User: How does this starting nanobody sit on its target, the ribonuclease VapC from the Rhizobium/Agrobacterium group?

Target: MVKVLFDTNIVIDVLKGVPPASDVLSSYPQRAVSIITWMEVMVGTPGALTDATRDFLRGFQLIGLDENVAEQAVILRQLHRLKLPDAVIWATAKVHGLSLLTRDTKGFPRQHPEIIVPYEV

Nanobody: EVQLVESGGGLVQAGGSLGLSCSASGLVFSVTEFGWYRQAPGKQREFVARIEADGRTNYADTVKGRFTISRDNAKNTVYLQMNSLKPEDTAVYYCSSKYLESEAYWGQGTLVTVSS

In silico complex, binder last:
């Protein structure tokens, strides 16, 4: 059963080969990303890497933006003044009962129990 | 943790051939660029060959036509086939890995000695 949602910055760190990120990936063999994270990774991917990056991302459960996630994202944006993509990512974690793994402590306050900062860089 | 482990180095006579391997772990192999560099005693490390994630290759002029870099994504291994070896090819050969503009990772090296 998937228990974690990887934020975009953790996924990018895994692609870069950042050692703590590789360890985190290995610790959660059943893991998810928001459709927002999928889009953000793919937007930053050069054409030569598209197929390989899609294959890498197939190792994550992809969670879409439905009405429940959208409603929660609106609330989170209003309360925390998040950018809308970050609000959707956080809302995805909250609606699906997942922990959000992220390095972004500015956007995702750590006092919320679903927010996990697995390493610092 | 990213690890690059080179193997296949040894002593070979001039005009001979030698194949090097680099086993990579702790990274996403299919999106990674790999390279071979070498360092002769008392010299700076120099570029030998590079292979992109999509298989495109680039070679130093001094090895072009003699050396071939290749990759096997299924085995997470990069190869350097070295033909027509010369004494000036004597060096420690290092495998490197890089994702886009990120910081490179390096192996410990394998010694190649070409005797005349």
């Amino acid at each position: 059963m998937v228990k974690v949602l990887f934020d975009t910055n953790i996924v990018i760190d895994v692609l870069k080969g950042v050692p703590p990120a590789s360890d985190v990936l290995s610790s959660y063999p059943q893991r998810a990303v928001s459709i927002i994270t999928w889009m953000e990774v793919m937007v930053g991917t050069p054409g030569a890497l598209t197929d390989a990056t899609r294959d890498f991302l197939r190792g994550f459960q992809l969670i879409g933006l439905d009405e429940n996630v959208a409603e929660q994202a609106v609330i989170l944006r209003q309360l925390h003044r998040l950018k809308l993509p970050d609000a959707v990512i956080w809302a995805t974690a909250k609606v699906h009962g997942l922990s959000l793994l992220t390095r972004d402590t500015k956007g995702f306050p750590r006092q919320h129990p679903e927010i996990i900062v697995p390493y610092e860089v | 943790e990213v690890q690059l482990v080179e193997s296949g180095g040894g002593l070979v006579q001039a005009g001979g051939s030698l194949g090097l391997s680099c086993s990579a772990s702790g990274l996403v192999f299919s999106v990674t660029e790999f390279g071979w560099y070498r360092q002769a005693p008392g010299k700076q490390r120099e570029f030998v060959a590079r292979i992109e994630a999509d298989g495109r290759t680039n070679y130093a002029d001094t090895v072009k036509g003699r050396f071939t870099i290749s990759r096997d994504n299924a085995k997470n291994t990069v190869y350097l086939q070295m033909n027509s070896l010369k004494p000036e090819d004597t060096a420690v050969y290092y495998c490197s890995s890089k994702y886009l503009e990120s910081e490179a990772y390096w192996g410990q090296g394998t010694l190649v000695t070409v005797s005349s």

Reply: Mainly through CDR1 and CDR3. With each chain numbered sequentially, binder V28, V31, Y99 and L100 cover a largely hydrophobic target patch including L15, L49 and F56. Binder G26 and Y105 add hydrogen bonds to target S22 and G17. Every structure and binding verdict here comes from computation rather than experiment. Each step mutates the template, meaning the best design so far.

User: What does D54E/Y99S do? Binder D54 touches target A48, and Y99 lies against target L15 and K16.

Reply: It ranks far lower, with no reliable pose. Losing the large aromatic ring is a plausible cause, though the two mutations are not separated.

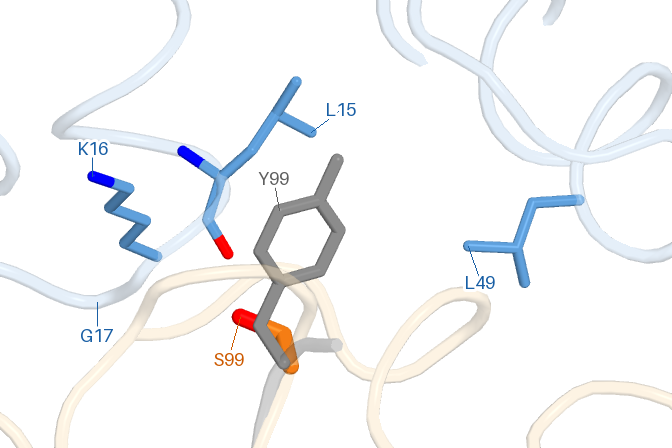
Y99S near target L15 and K16, with the variant laid onto the earlier pose, the old side chain gray, the new one orange and target residues blue. Dashes in these pictures mark polar contacts in a single prediction; the discussion ignores those that don't recur across predictions.

User: And V28Y/V31T/Y105F? V28 meets target V14, L15 and F56, V31 meets L15 and A52, and Y105 bonds to the G17 backbone.

Reply: This comes out behind in the prediction, and its placement is uncertain. Added bulk, added polarity or the missing hydroxyl could each contribute.

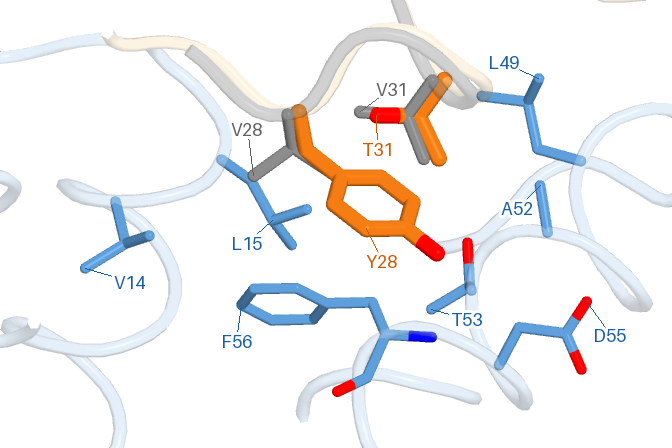
V28Y and V31T beside target V14, L15, A52 and F56.

User: Binder S30 only grazes target A52. What about S30A?

Reply: It is predicted to bind better and becomes the template. A30 still just grazes A52, while binder D54 and S102 loosen their contacts with target A48 and K16. The contacts do not explain the gain.

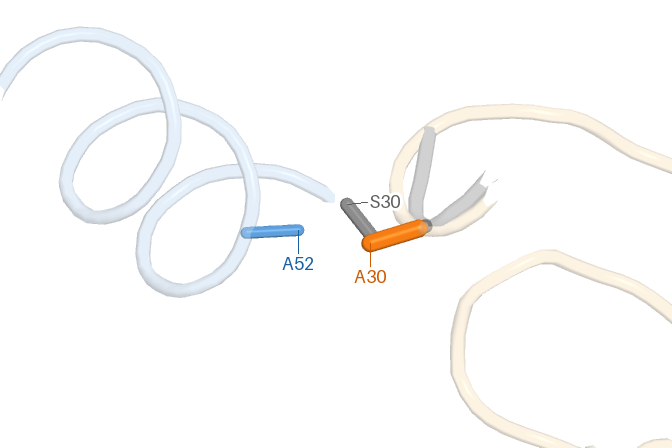
S30A next to target A52.

User: How does G26Y/A30M/L100M fare? G26 makes a backbone hydrogen bond to target S22, A30 skims A52, and L100 rests on P46 and L49.

Reply: It is computed to be strongly unfavorable, and no dependable pose emerges. Replacing glycine may strain CDR1, but either methionine could also be responsible.

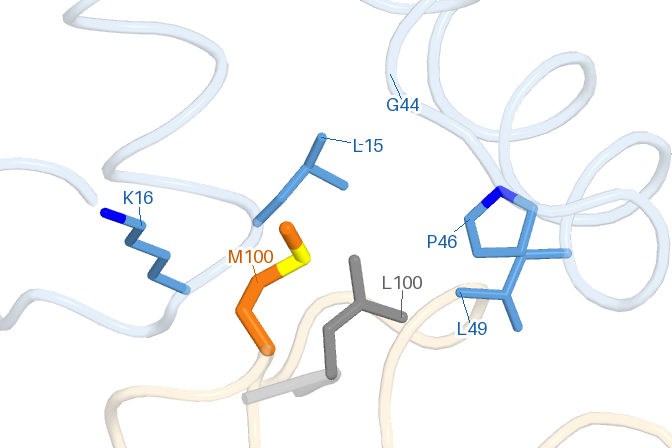
L100M near target P46 and L49, with the variant laid onto the earlier pose.

User: Suppose Y99L/L100V changes the CDR3 pair that covers target L15, K16, P46 and L49?

Reply: The design ranks much lower and cannot be placed with confidence. Both side chains stay hydrophobic but shrink, suggesting that size and shape matter as well.

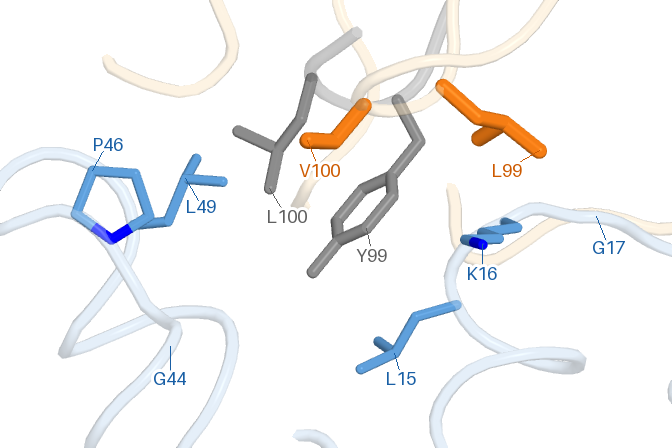
Y99L and L100V near target L15, K16, P46 and L49, with the variant laid onto the earlier pose.

User: What about V31M/Y99N, where both original residues touch target L15?

Reply: Predicted binding is far worse, with no trustworthy pose. A longer chain at 31 and a small polar one at 99 may fit poorly around that leucine, though their effects cannot be told apart.

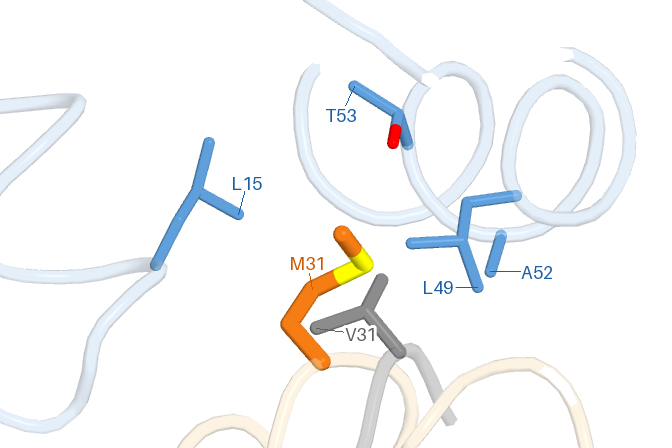
V31M among target L15, L49, A52 and T53.

User: Binder S102 now only brushes target K16. How does S102E do?

Reply: It ranks lower. E102 lies against K16 but forms no salt bridge. Perhaps the carboxylate gives up some water without gaining a well-placed partner in this template.

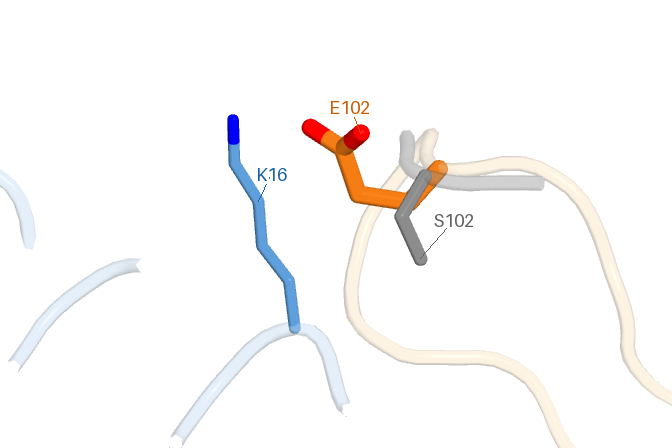
S102E beside target K16.

User: And V31I/Y99F/S102T? The old residues touch target L15 and A52, L15 and K16, and the edge of K16, respectively.

Reply: They come out far behind in the prediction, leaving the pose unresolved. Each mutation is conservative, so the fit may be tight, but none can be singled out.

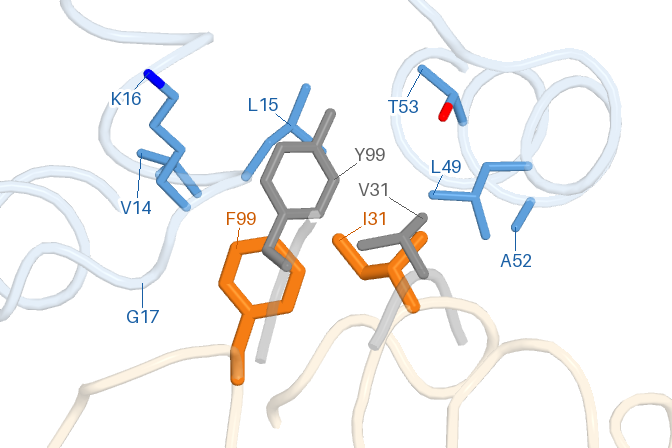
V31I and Y99F around target L15, K16 and A52.

User: What happens with T32Y/D54E? Binder T32 has no lasting target contact, and D54 is just within reach of target A48.

Reply: The pair is computed to be favorable and enters the template. Y32 hydrogen-bonds to the target backbone at L15, K16 and G17, while E54 remains peripheral. Binder Y105 gains a bond to the K16 backbone, and V28 loses target V14. Reaching the backbone where the target helix ends probably helps, although T32Y is not isolated.

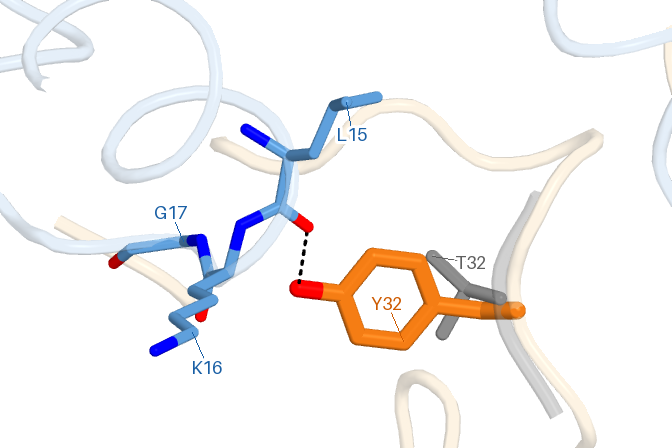
T32Y facing target L15, K16 and G17.

User: Then Y32R/S102E/E103P? Y32 holds those backbone bonds, while binder S102 and E103 make no consistent contact.

Reply: This ranks higher and is the new template. R32 bonds to the target K16 backbone, and E102 now forms a salt bridge with that lysine. P103 stays off the target. Binder V2 shifts from target G17 to P19, V28 regains V14, and Y105 loses its K16 bond. Since S102E alone ranked lower earlier, its new surroundings may position it better, perhaps through proline stiffening CDR3.

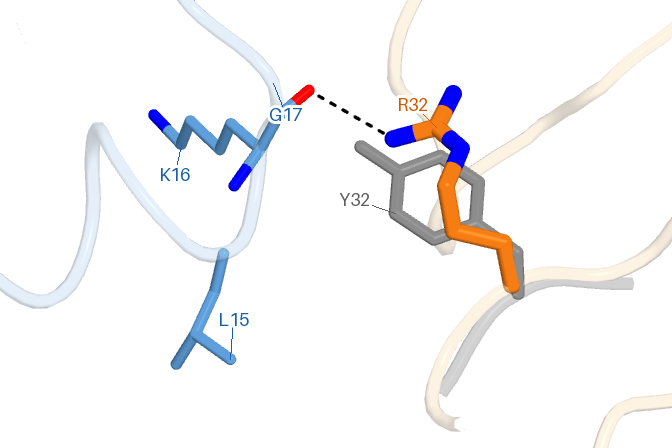
Y32R beside target L15, K16 and G17.

User: What does E102G do, given that E102 pairs with target K16?

Reply: It is predicted to bind worse. G102 keeps no stable contact. This single mutation supports a contribution from the salt bridge, though glycine may also loosen the loop.

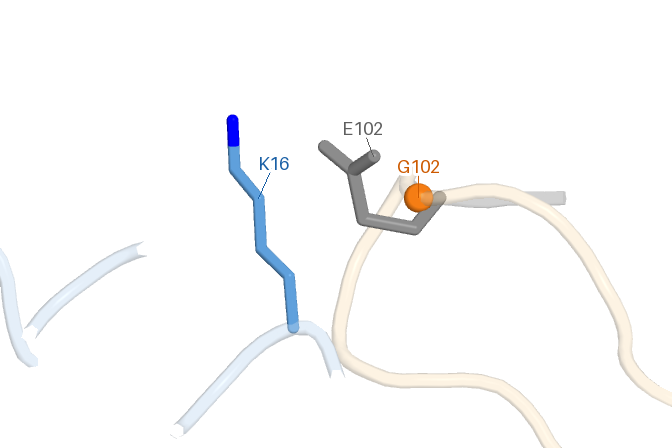
E102G near target K16.

User: How about Y99R, replacing the ring against target L15 and K16?

Reply: It ranks far lower, and the binder has no credible placement. This shows the tyrosine's importance directly in the prediction. Arginine probably covers the leucine poorly and brings positive charge near the lysine.

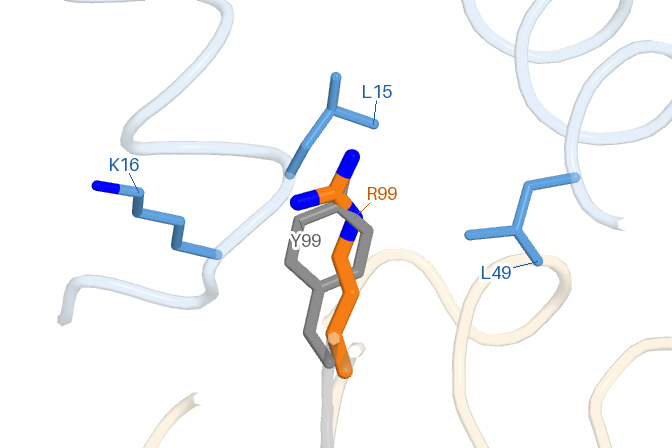
Y99R near target L15, K16 and L49.

User: Binder L100 sits on target P46 and L49. And with L100F?

Reply: The design comes out behind in the prediction. F100 keeps P46 but loses L49, so a flat ring seems less able than branched leucine to meet both.

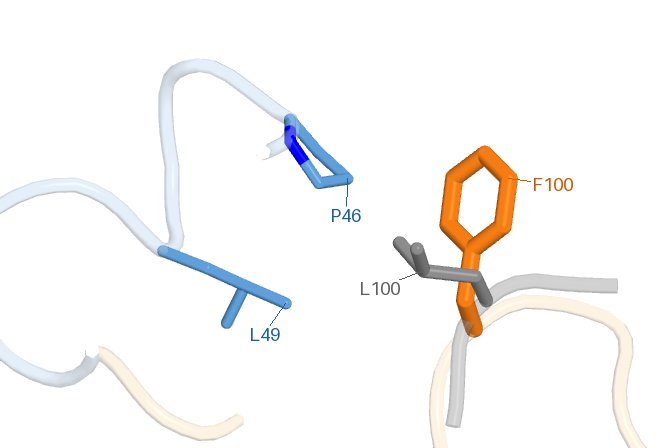
L100F beside target P46 and L49.

User: What of A30K/V31S/L100M? A30 borders target A52, V31 touches L15 and A52, and L100 spans P46 and L49.

Reply: The combination is computed to be very unfavorable, without a convincing pose. Serine would remove hydrophobic cover from L15, but the other mutations may share the cost.

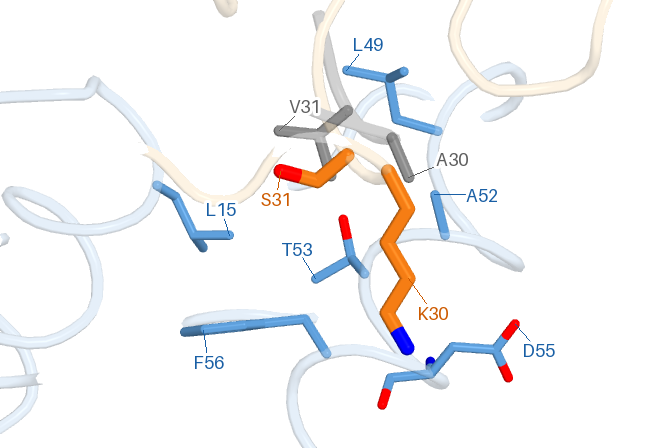
A30K and V31S near target L15, A52 and D55.

User: And E54H/Y105F? Binder E54 skims target A48, and Y105 bonds to the target G17 backbone.

Reply: It ranks much lower. F105 has no persistent contact, and H54 meets target S26, well away from A48. That suggests the binder has shifted to a different pose.

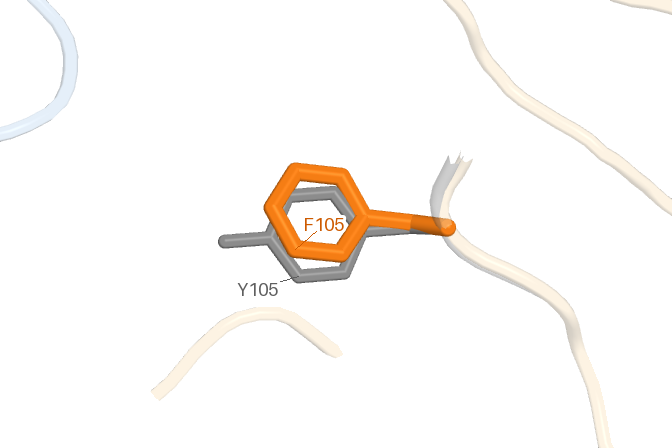
Y105F with the old binder laid onto the new pose, and no target residue close enough to draw.

User: How does A30S/E102G compare? A30 lightly touches target A52, and E102 makes the salt bridge to K16.

Reply: It is predicted to bind far worse. S30 still grazes A52, and G102 loses K16. The drop exceeds that of E102G alone, which again favors alanine over serine at 30, for reasons the contacts leave open.

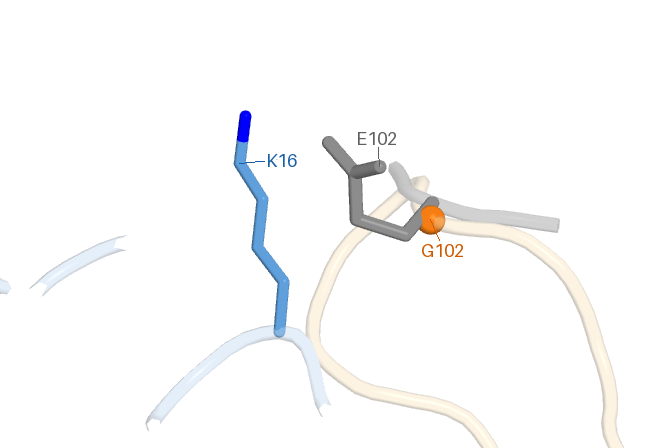
E102G alongside target K16.

User: What about Y105F alone, at the tyrosine bonded to target G17?

Reply: It ranks about level, so the template keeps Y105. F105 rests against G17 without the hydrogen bond. The hydroxyl looks dispensable, which points to E54H, alone or in combination, as the source of the E54H/Y105F loss.

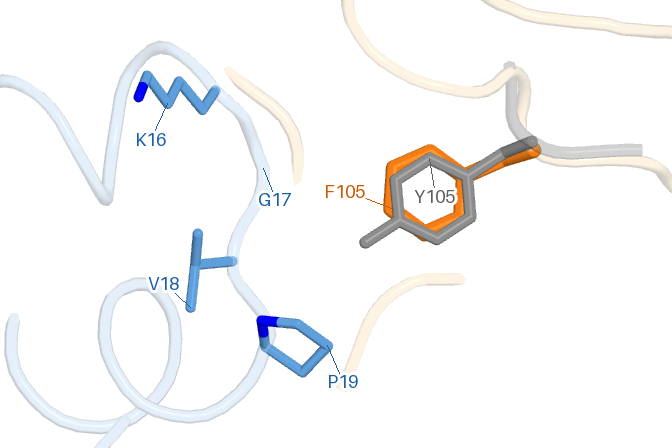
Y105F near target K16, G17, V18 and P19.

User: And R32M/A53T? R32 bonds to the target K16 backbone, while binder A53 just reaches target L49.

Reply: This comes out far behind in the prediction. M32 only brushes target L15, although T53 settles against L49 and binder V2 regains target G17. Methionine's side chain cannot donate the hydrogen bond, a likely cost, but threonine may contribute too.

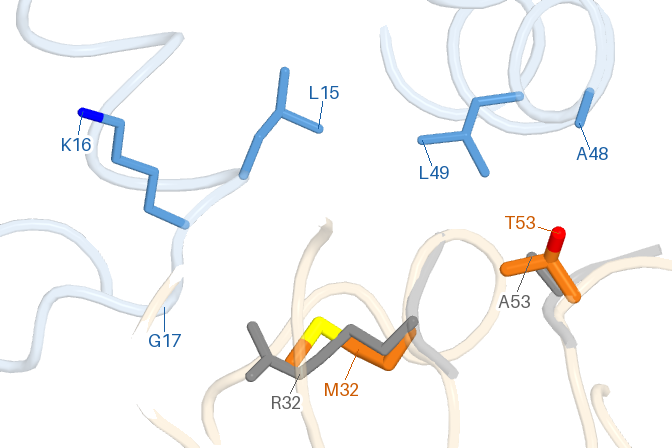
R32M and A53T near target L15, K16 and L49.

User: What does G26P/Y105M do? The old residues hydrogen-bond to target S22 and G17, respectively.

Reply: It is computed to be strongly unfavorable. P26 loses contact, while M105 lies against G17. Binder L27 picks up target L25, but V2 loses P19 and R32 loses its K16 bond. Proline lacks a backbone NH and may reshape CDR1, though the mutations are not separated.

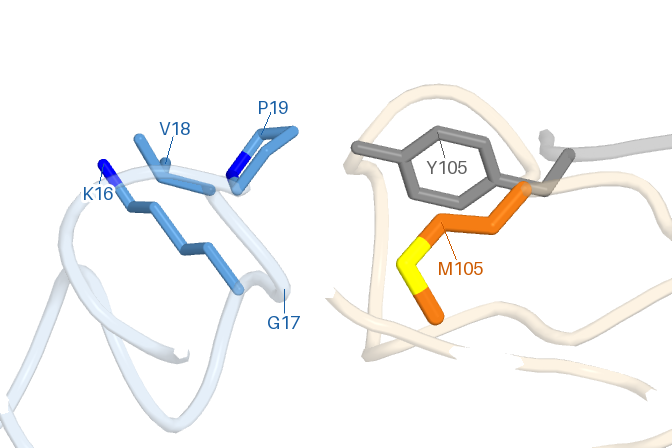
Y105M near target K16, G17, V18 and P19.

User: Which design is best overall, and what does this target want?

Reply: The best carries S30A/T32R/D54E/S102E/E103P. It ranks far higher than the start and has a confidently predicted interface.

Final sequence: EVQLVESGGGLVQAGGSLGLSCSASGLVFAVREFGWYRQAPGKQREFVARIEAEGRTNYADTVKGRFTISRDNAKNTVYLQMNSLKPEDTAVYYCSSKYLEEPAYWGQGTLVTVSS

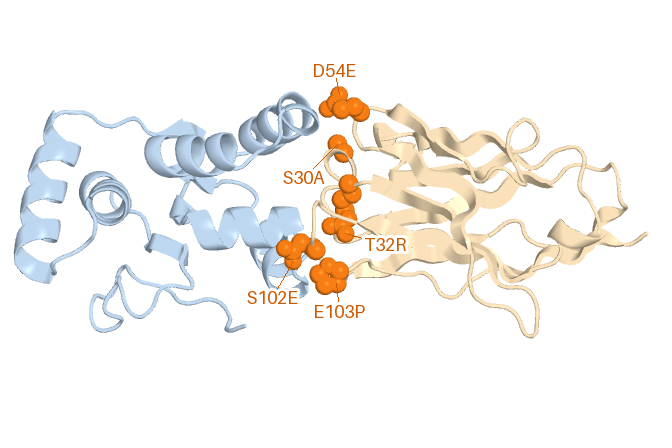
The whole final complex, with the target pale blue, the binder pale orange and side chains that differ from the start as orange spheres.

The predictions favor closely fitted hydrophobic cover: binder V28 on target V14, L15 and F56, V31 on L15 and A52, Y99 on L15 and K16, and L100 across P46 and L49. Every variant changing these positions ranks lower, though only Y99R and L100F are isolated.

Around that core, they favor a long hydrogen-bond donor at binder 32 reaching the target K16 backbone, and glutamate at 102 where it can form a salt bridge with that lysine. Alanine suits position 30, G26 keeps its bond to target S22, and either tyrosine or phenylalanine serves at 105. They argue against positive charge at 99, phenylalanine at 100, glycine at 102 and, less certainly, histidine at 54 or replacing G26.